A binder at this site has to cover exposed hydrophobic side chains while satisfying the polar groups and charges scattered among them. The target is an aminoglycoside phosphotransferase from unclassified Richelia, possibly a single domain of it, and the site spans an N-terminal helix, beta strands and nearby loops. All structures and binding effects described here were computed rather than measured.

Target sequence: MPKIEVYERIAKTVLNQYALVDEKIQFLGHSENVTFFVETATEKFLLRIHQPISVSTDKQWQRPDIIESELLWLTALHRHTDIVVQEPVQNQQGKWITQIIENDTLNILYCSLLHWIDGNISETRANIATSLPTRLTNGSIAST

Starting nanobody (VHH): EVQLVESGGGLVQAGGSLRLSCVASGITLNGGATAWYRQPPGNERDWVATIFSEGTFYADSVKGRFTVSRDNAKNTLYLQMNSLEPEDTATYYCWDNGSGIWGQGTLVTVSS

Predicted complex (target, then binder):
Amino acid sequence: MPKIEVYERIAKTVLNQYALVDEKIQFLGHSENVTFFVETATEKFLLRIHQPISVSTDKQWQRPDIIESELLWLTALHRHTDIVVQEPVQNQQGKWITQIIENDTLNILYCSLLHWIDGNISETRANIATSLPTRLTNGSIAST
Amino acid sequence: EVQLVESGGGLVQAGGSLRLSCVASGITLNGGATAWYRQPPGNERDWVATIFSEGTFYADSVKGRFTVSRDNAKNTLYLQMNSLEPEDTATYYCWDNGSGIWGQGTLVTVSS
């Protein structure tokens, strides 16, 4: 149906900017982000397309700054604590955020790629991407 | 032939419950993500819930009221819908990511 195929094209285009080989994608859901499971022969990831289901009047340039702050926070948690988080992945340009223009609307979309955490992931953890960063993005980070 | 067949739709009062089923033939649902979508009258098809080997995911509008599940022995996807609201009125479709196949849909009507 119409919307899945659009996001699948966007996801494939975004993933071309990462050093992945023979990746397969599976649509997971759309709430705060459009999310895909991404799998190669050796690795698993979560792709996030930062487009909430609700229309927002916030300027998109503010969202890249908020998204990047979240990704830096995740990286710090991964490197300096025992907290289990989905570690961010840099694209081939060394950036945490990948920018793409959606062909149908010409809107700029921002995307991020995170390592997947194996195991019995609950709906809360999977839908949020991580227990800390998503809550900060939805409430605390947006307020700051 | 690969088919997805939904059933369990009908007319229900607001606050009621329904359980939808999606029976697959020609493919195995347990191998990938499978999902429920719904199309309200005169609107586009919207994502409702996904079940996947690594977890379940729900649209905000149904979270806490709907539960997606899968019975591997019966090759069947389920959607338990509780606390139904008139806004839940739609044709419900199941979708399999691996095959890209949609079912024919089952109509749910929630009266106020």

Numbering is sequential along each chain, with no antibody scheme applied. In the starting model, binder W47, T50, F52 and F57 covered the target strand from Q26 to H30, while binder Y37, W95 and W102 gathered around target I4 on the helix.

## Variant 1: E54S

The CDR2 substitution E54S was predicted to be harmful. The glutamate had formed a salt bridge with target K44 and rested against target W116, although it also lay near the like charge of target D118. With serine, the binder could not be placed reliably. Losing the charge pair and the longer side chain may have outweighed any relief from repulsion.

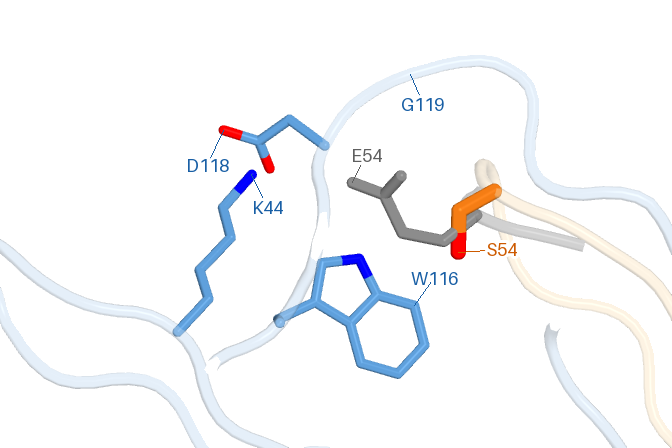
E54S overlaid on the earlier pose, with the old side chain in gray, the new one in orange and target K44, W116, D118 and G119 in blue. Throughout, dashed lines are the polar contacts of just the one model drawn; some don't hold up in repeat predictions, and the text doesn't count them.

## Variant 2: F52N

With F52N, also in CDR2, the modelled interface deteriorated. The phenylalanine had touched target Q26, L28, F37 and W116, a largely hydrophobic group that a small polar amide would probably cover poorly. The variant had no dependable binding geometry.

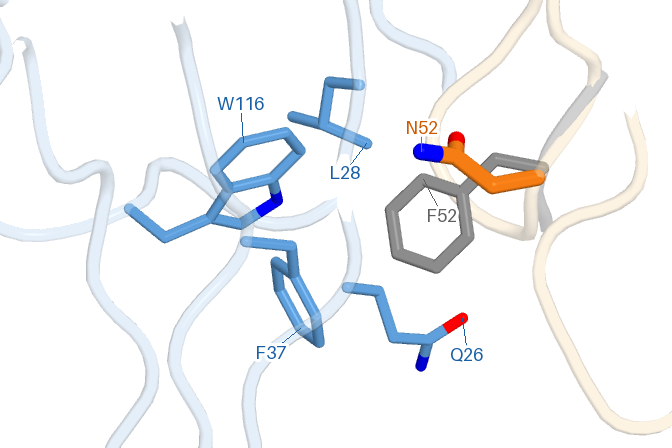
F52N overlaid on the earlier pose, beside target Q26, L28, F37 and W116.

## Variant 3: G98E

In CDR3, G98E was predicted to be harmful. The glycine had made no consistent target contact, and the variant's placement was uncertain, so the contacts did not explain the result. The starting sequence remained the best design so far.

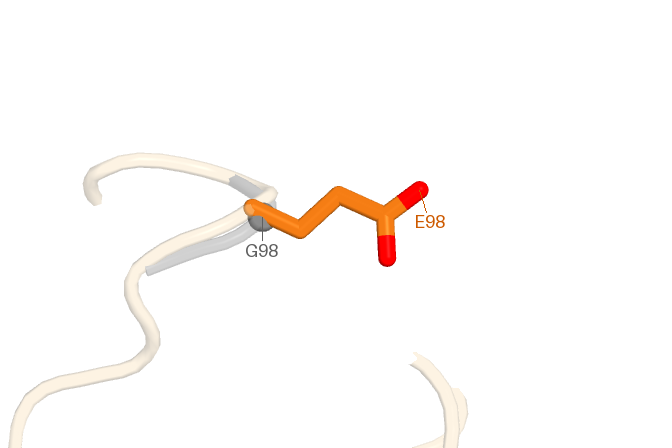
G98E overlaid on the earlier pose, with no target residue near enough to draw.

## Variant 4: G55H

The modelled interface improved with G55H, which became the best design so far. This CDR2 glycine had lacked a lasting contact, whereas histidine lay against target W116 and hydrogen bonded to the backbone of target I117. Imidazole offers both a flat face and polar nitrogens, which plausibly suited that spot.

The binder also shifted. Its E54 met target G119, its D60 met target S31, and its N97 gained a hydrogen bond to target Q26. In exchange, binder A33 and F52 lost their packing against Q26, and the E54 salt bridge opened.

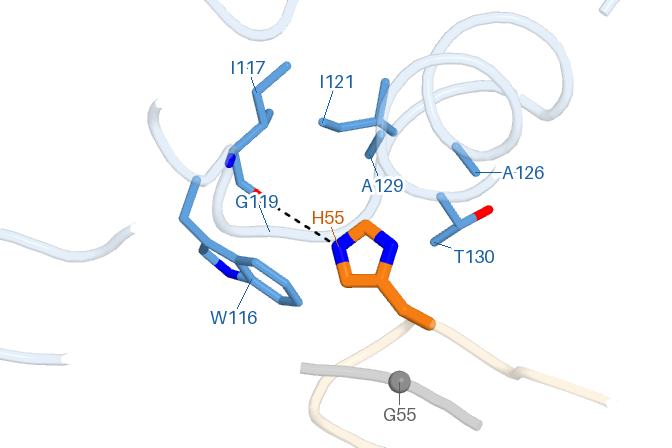
G55H with nearby target residues, including W116, I117 and G119.

## Variant 5: F57L

Added to the G55H design, F57L was predicted to be harmful. This CDR2 ring had contacted target L28 and T130, but leucine lay against target E123 instead. Binder H55 lost its backbone hydrogen bond, and binder D60 and W102 parted from target S31 and M1, respectively. Hydrophobicity alone apparently could not replace the ring's shape and reach.

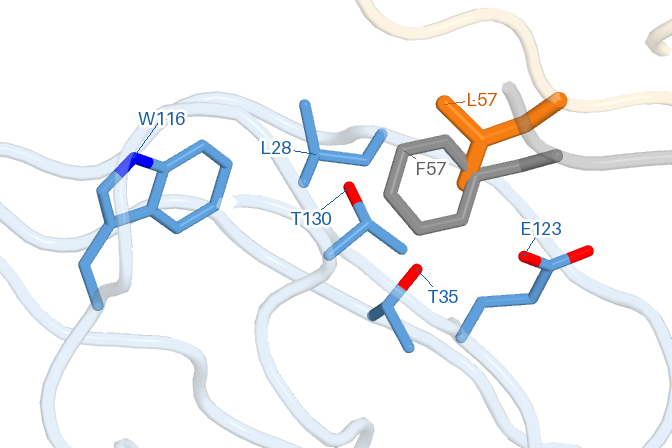
F57L with target L28, T35, W116, E123 and T130.

## Variant 6: N97Y

N97Y in CDR3 made the modelled interface deteriorate sharply. Asparagine had both touched and hydrogen bonded to target Q26, and amides pair well because each can donate and accept. Tyrosine may have been too bulky to preserve that fit, though no trustworthy pose emerged to confirm it.

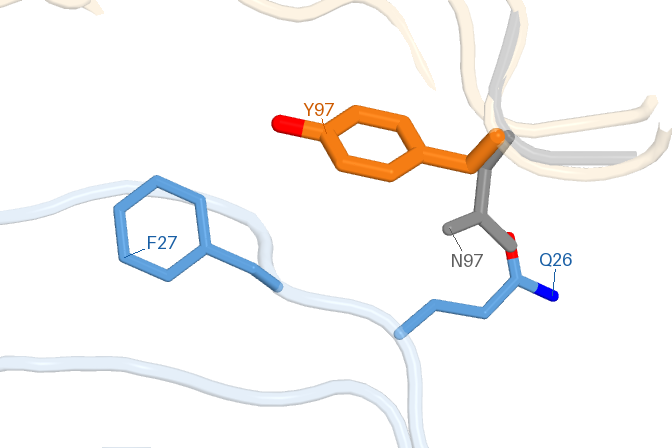
N97Y overlaid on the earlier pose, next to target Q26 and F27.

## Variant 7: F52N with H55 present

On the G55H background, F52N was predicted to be very harmful. Here the ring had been contacting target L28, F37 and W116, and asparagine again left the complex poorly defined. The neighbouring histidine apparently could not compensate for uncovering this hydrophobic patch.

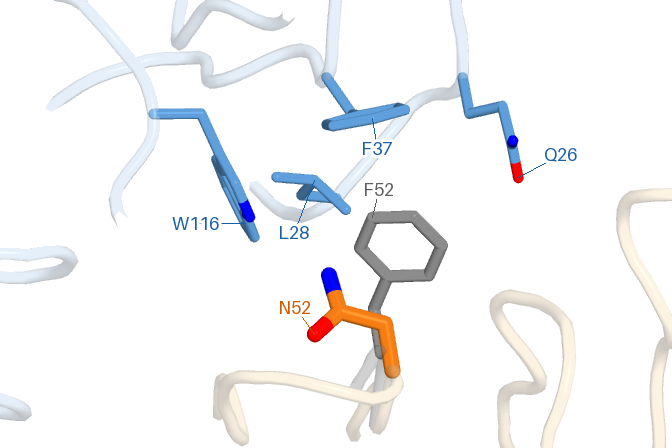
F52N overlaid on the earlier pose, among target Q26, L28, F37 and W116.

## Variant 8: F57A

The modelled interface deteriorated greatly with F57A. Cutting the side chain to a methyl group removed the ring that had reached target L28 and T130, and no reliable pose remained. The penalty exceeded that of leucine on the same background, suggesting that nonpolar bulk mattered here.

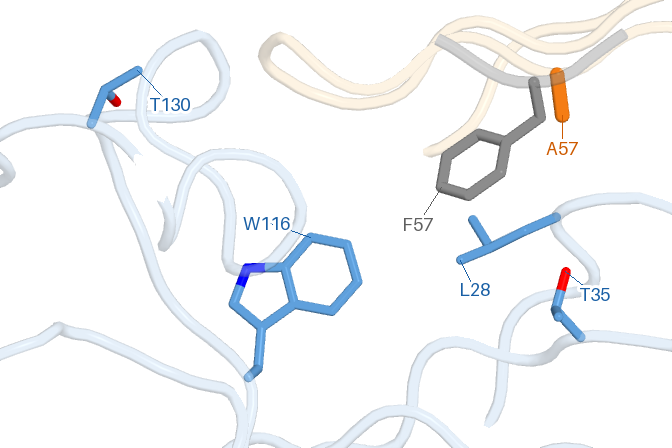
F57A with target L28, T35, W116 and T130.

## Variant 9: A33S

A33S in CDR1 was predicted to be helpful and was carried forward with G55H. Alanine had offered a backbone hydrogen bond to target Q26. Serine kept it, fitted against Q26 and added a hydrogen bond to the backbone of target F27. A hydroxyl can satisfy an exposed strand backbone with little added bulk, which may explain the gain.

As the pose adjusted, binder E44 formed a salt bridge with target K3, and binder F52 and W95 picked up packing against target Q26 and I4, respectively. CDR2 gave up some contacts: F52 left target W116, E54 left target G119, and H55 lost its bond to target I117.

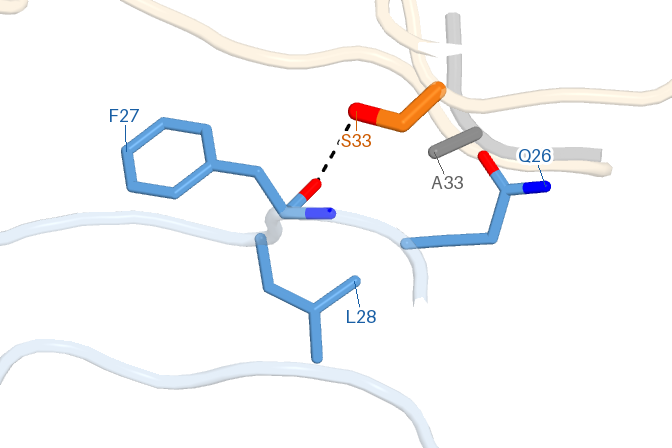
A33S alongside target Q26, F27 and L28.

## Variant 10: H55Q

Relative to A33S/G55H, the H55Q substitution was predicted to be harmful. By now histidine only grazed target W116, and glutamine made similarly faint contact with target W116 and G119. Such marginal contacts did not account for the difference.

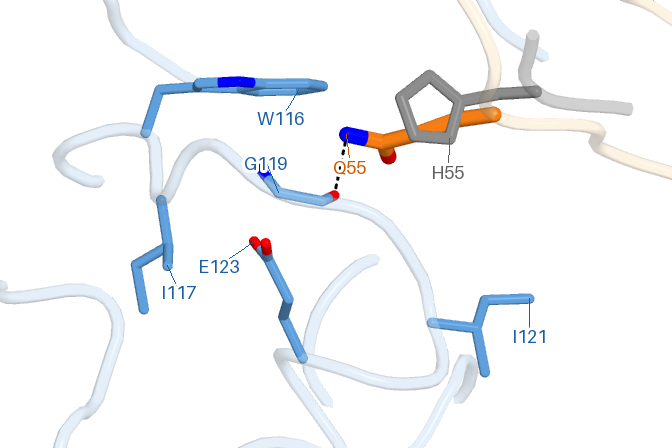
H55Q near target W116, I117, G119, I121 and E123.

## Variant 11: F57L with S33 present

When F57L was made in the A33S/G55H design, the modelled interface deteriorated severely. The ring's one steady partner at this stage had been target L28, and with leucine the binder found no convincing placement. The same substitution had cost less earlier, so the size of a penalty could depend on the background.

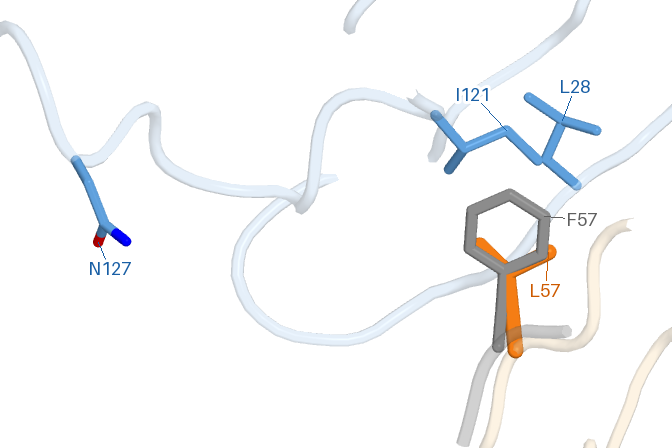
F57L with target L28, I121 and N127.

## Variant 12: F52Y

F52Y was predicted to be harmful. Phenylalanine had contacted target Q26, L28 and F37, while tyrosine, in a shifted pose, kept Q26 and F37 but lost L28. Accommodating the hydroxyl may have pulled the ring away from that leucine.

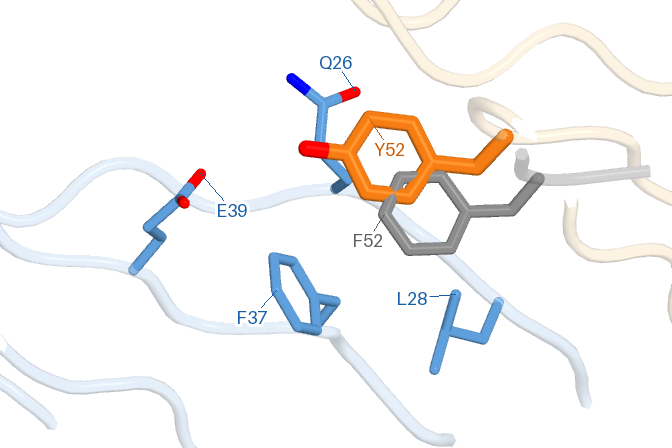
F52Y with target Q26, L28, F37 and E39.

## Variant 13: F52L

The modelled interface deteriorated with F52L. Leucine retained the hydrophobic partners, target L28 and F37, but did not reach target Q26, and binder S33 lost its own packing there. Together with the asparagine and tyrosine results, this suggested that the position favored a side chain both broad and wholly nonpolar.

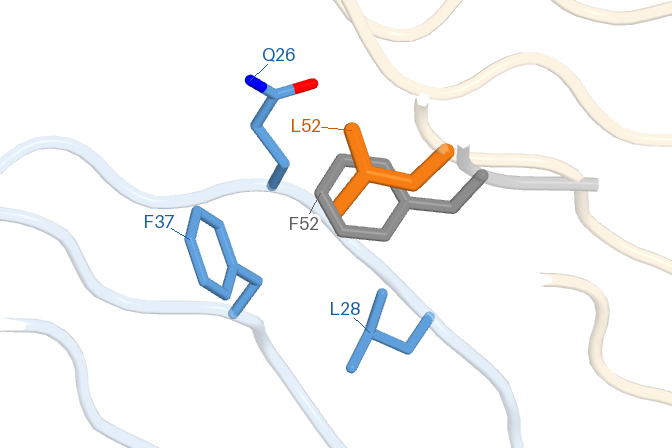
F52L with target Q26, L28 and F37.

## Variant 14: W95F

In CDR3, W95F was predicted to be harmful. Tryptophan had spanned target I4 and F27, but the smaller ring held no consistent contact, perhaps for lack of reach. The binder moved, bringing its F52 onto target W116 and its H55 onto target I121. It lost the links from its E44 to target K3, its F52 to target Q26 and its N97 to target E8.

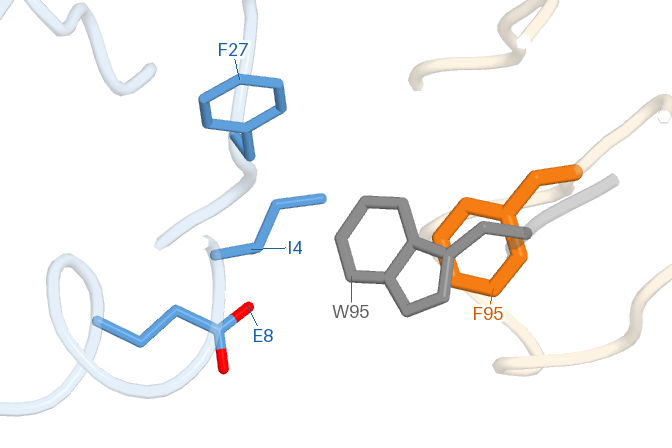
W95F with target I4, E8 and F27.

## Variant 15: W95R

With W95R the modelled interface improved, and the substitution was kept. Arginine gave up target F27, stayed against target I4 and formed a salt bridge with target E8. Its methylene chain probably supplied enough nonpolar surface for the isoleucine while carrying a positive charge out to the glutamate.

In the shifted pose, binder N97 lost its hydrogen bond to E8 and settled against F27, while binder F52 traded target Q26 for W116. That trade had also occurred with W95F, making arginine's own contacts the likelier explanation.

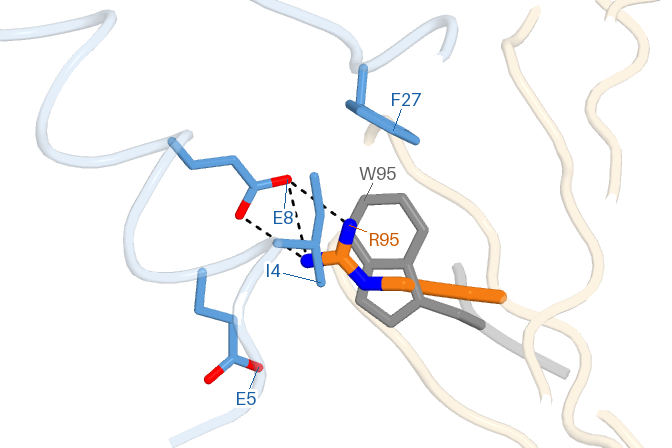
W95R with target I4, E5, E8 and F27.

## What the predictions favored

The best design overall was A33S/G55H/W95R, with a confidently modelled interface that was greatly improved over the start.

Final sequence: EVQLVESGGGLVQAGGSLRLSCVASGITLNGGSTAWYRQPPGNERDWVATIFSEHTFYADSVKGRFTVSRDNAKNTLYLQMNSLEPEDTATYYCRDNGSGIWGQGTLVTVSS

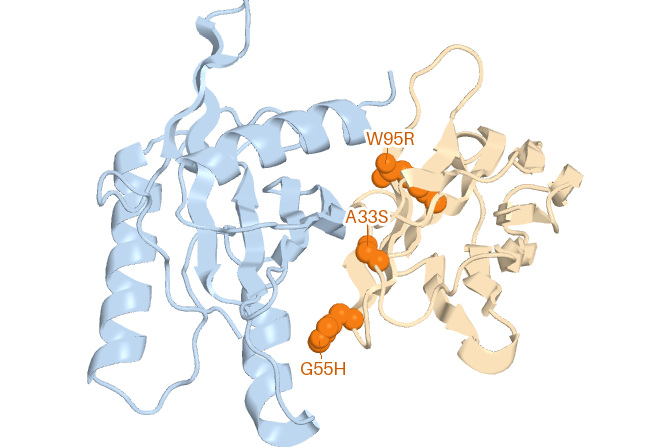
The final complex, with the target in pale blue, the binder in pale orange and the A33S/G55H/W95R side chains as orange spheres.

The predictions favored aromatic cover over the target's strands. Binder F52 lay against target L28, F37 and W116, and binder F57 against target L28 and P133. Phenylalanine beat every alternative tried at both positions. Binder W47 covered target F27, G29 and H30, though it was never varied.

Beside that cover, the models favored compact polar side chains that could reach the target backbone: binder S33 and N97 bonded to target F27, and the unvaried T50 to target L28. Histidine was preferred at binder position 55, although it kept no steady contact in the final complex.

At the helix, the favored arrangement combined packing with complementary charge. Binder Y37, R95 and W102 surrounded target I4, and R95 paired with target E8. Binder D46 paired with target K3 and binder W102 hydrogen bonded to target E5, but these framework positions went untested.

The substitutions to avoid, by these predictions, were smaller or more polar residues at binder position 52, smaller aliphatic ones at 57, serine at 54, glutamine at 55, phenylalanine at 95, tyrosine at 97 and glutamate at 98. The preferred binder kept both CDR2 phenylalanines on target L28, placed small hydrogen bonding groups along the strand and extended a long cationic side chain toward target E8.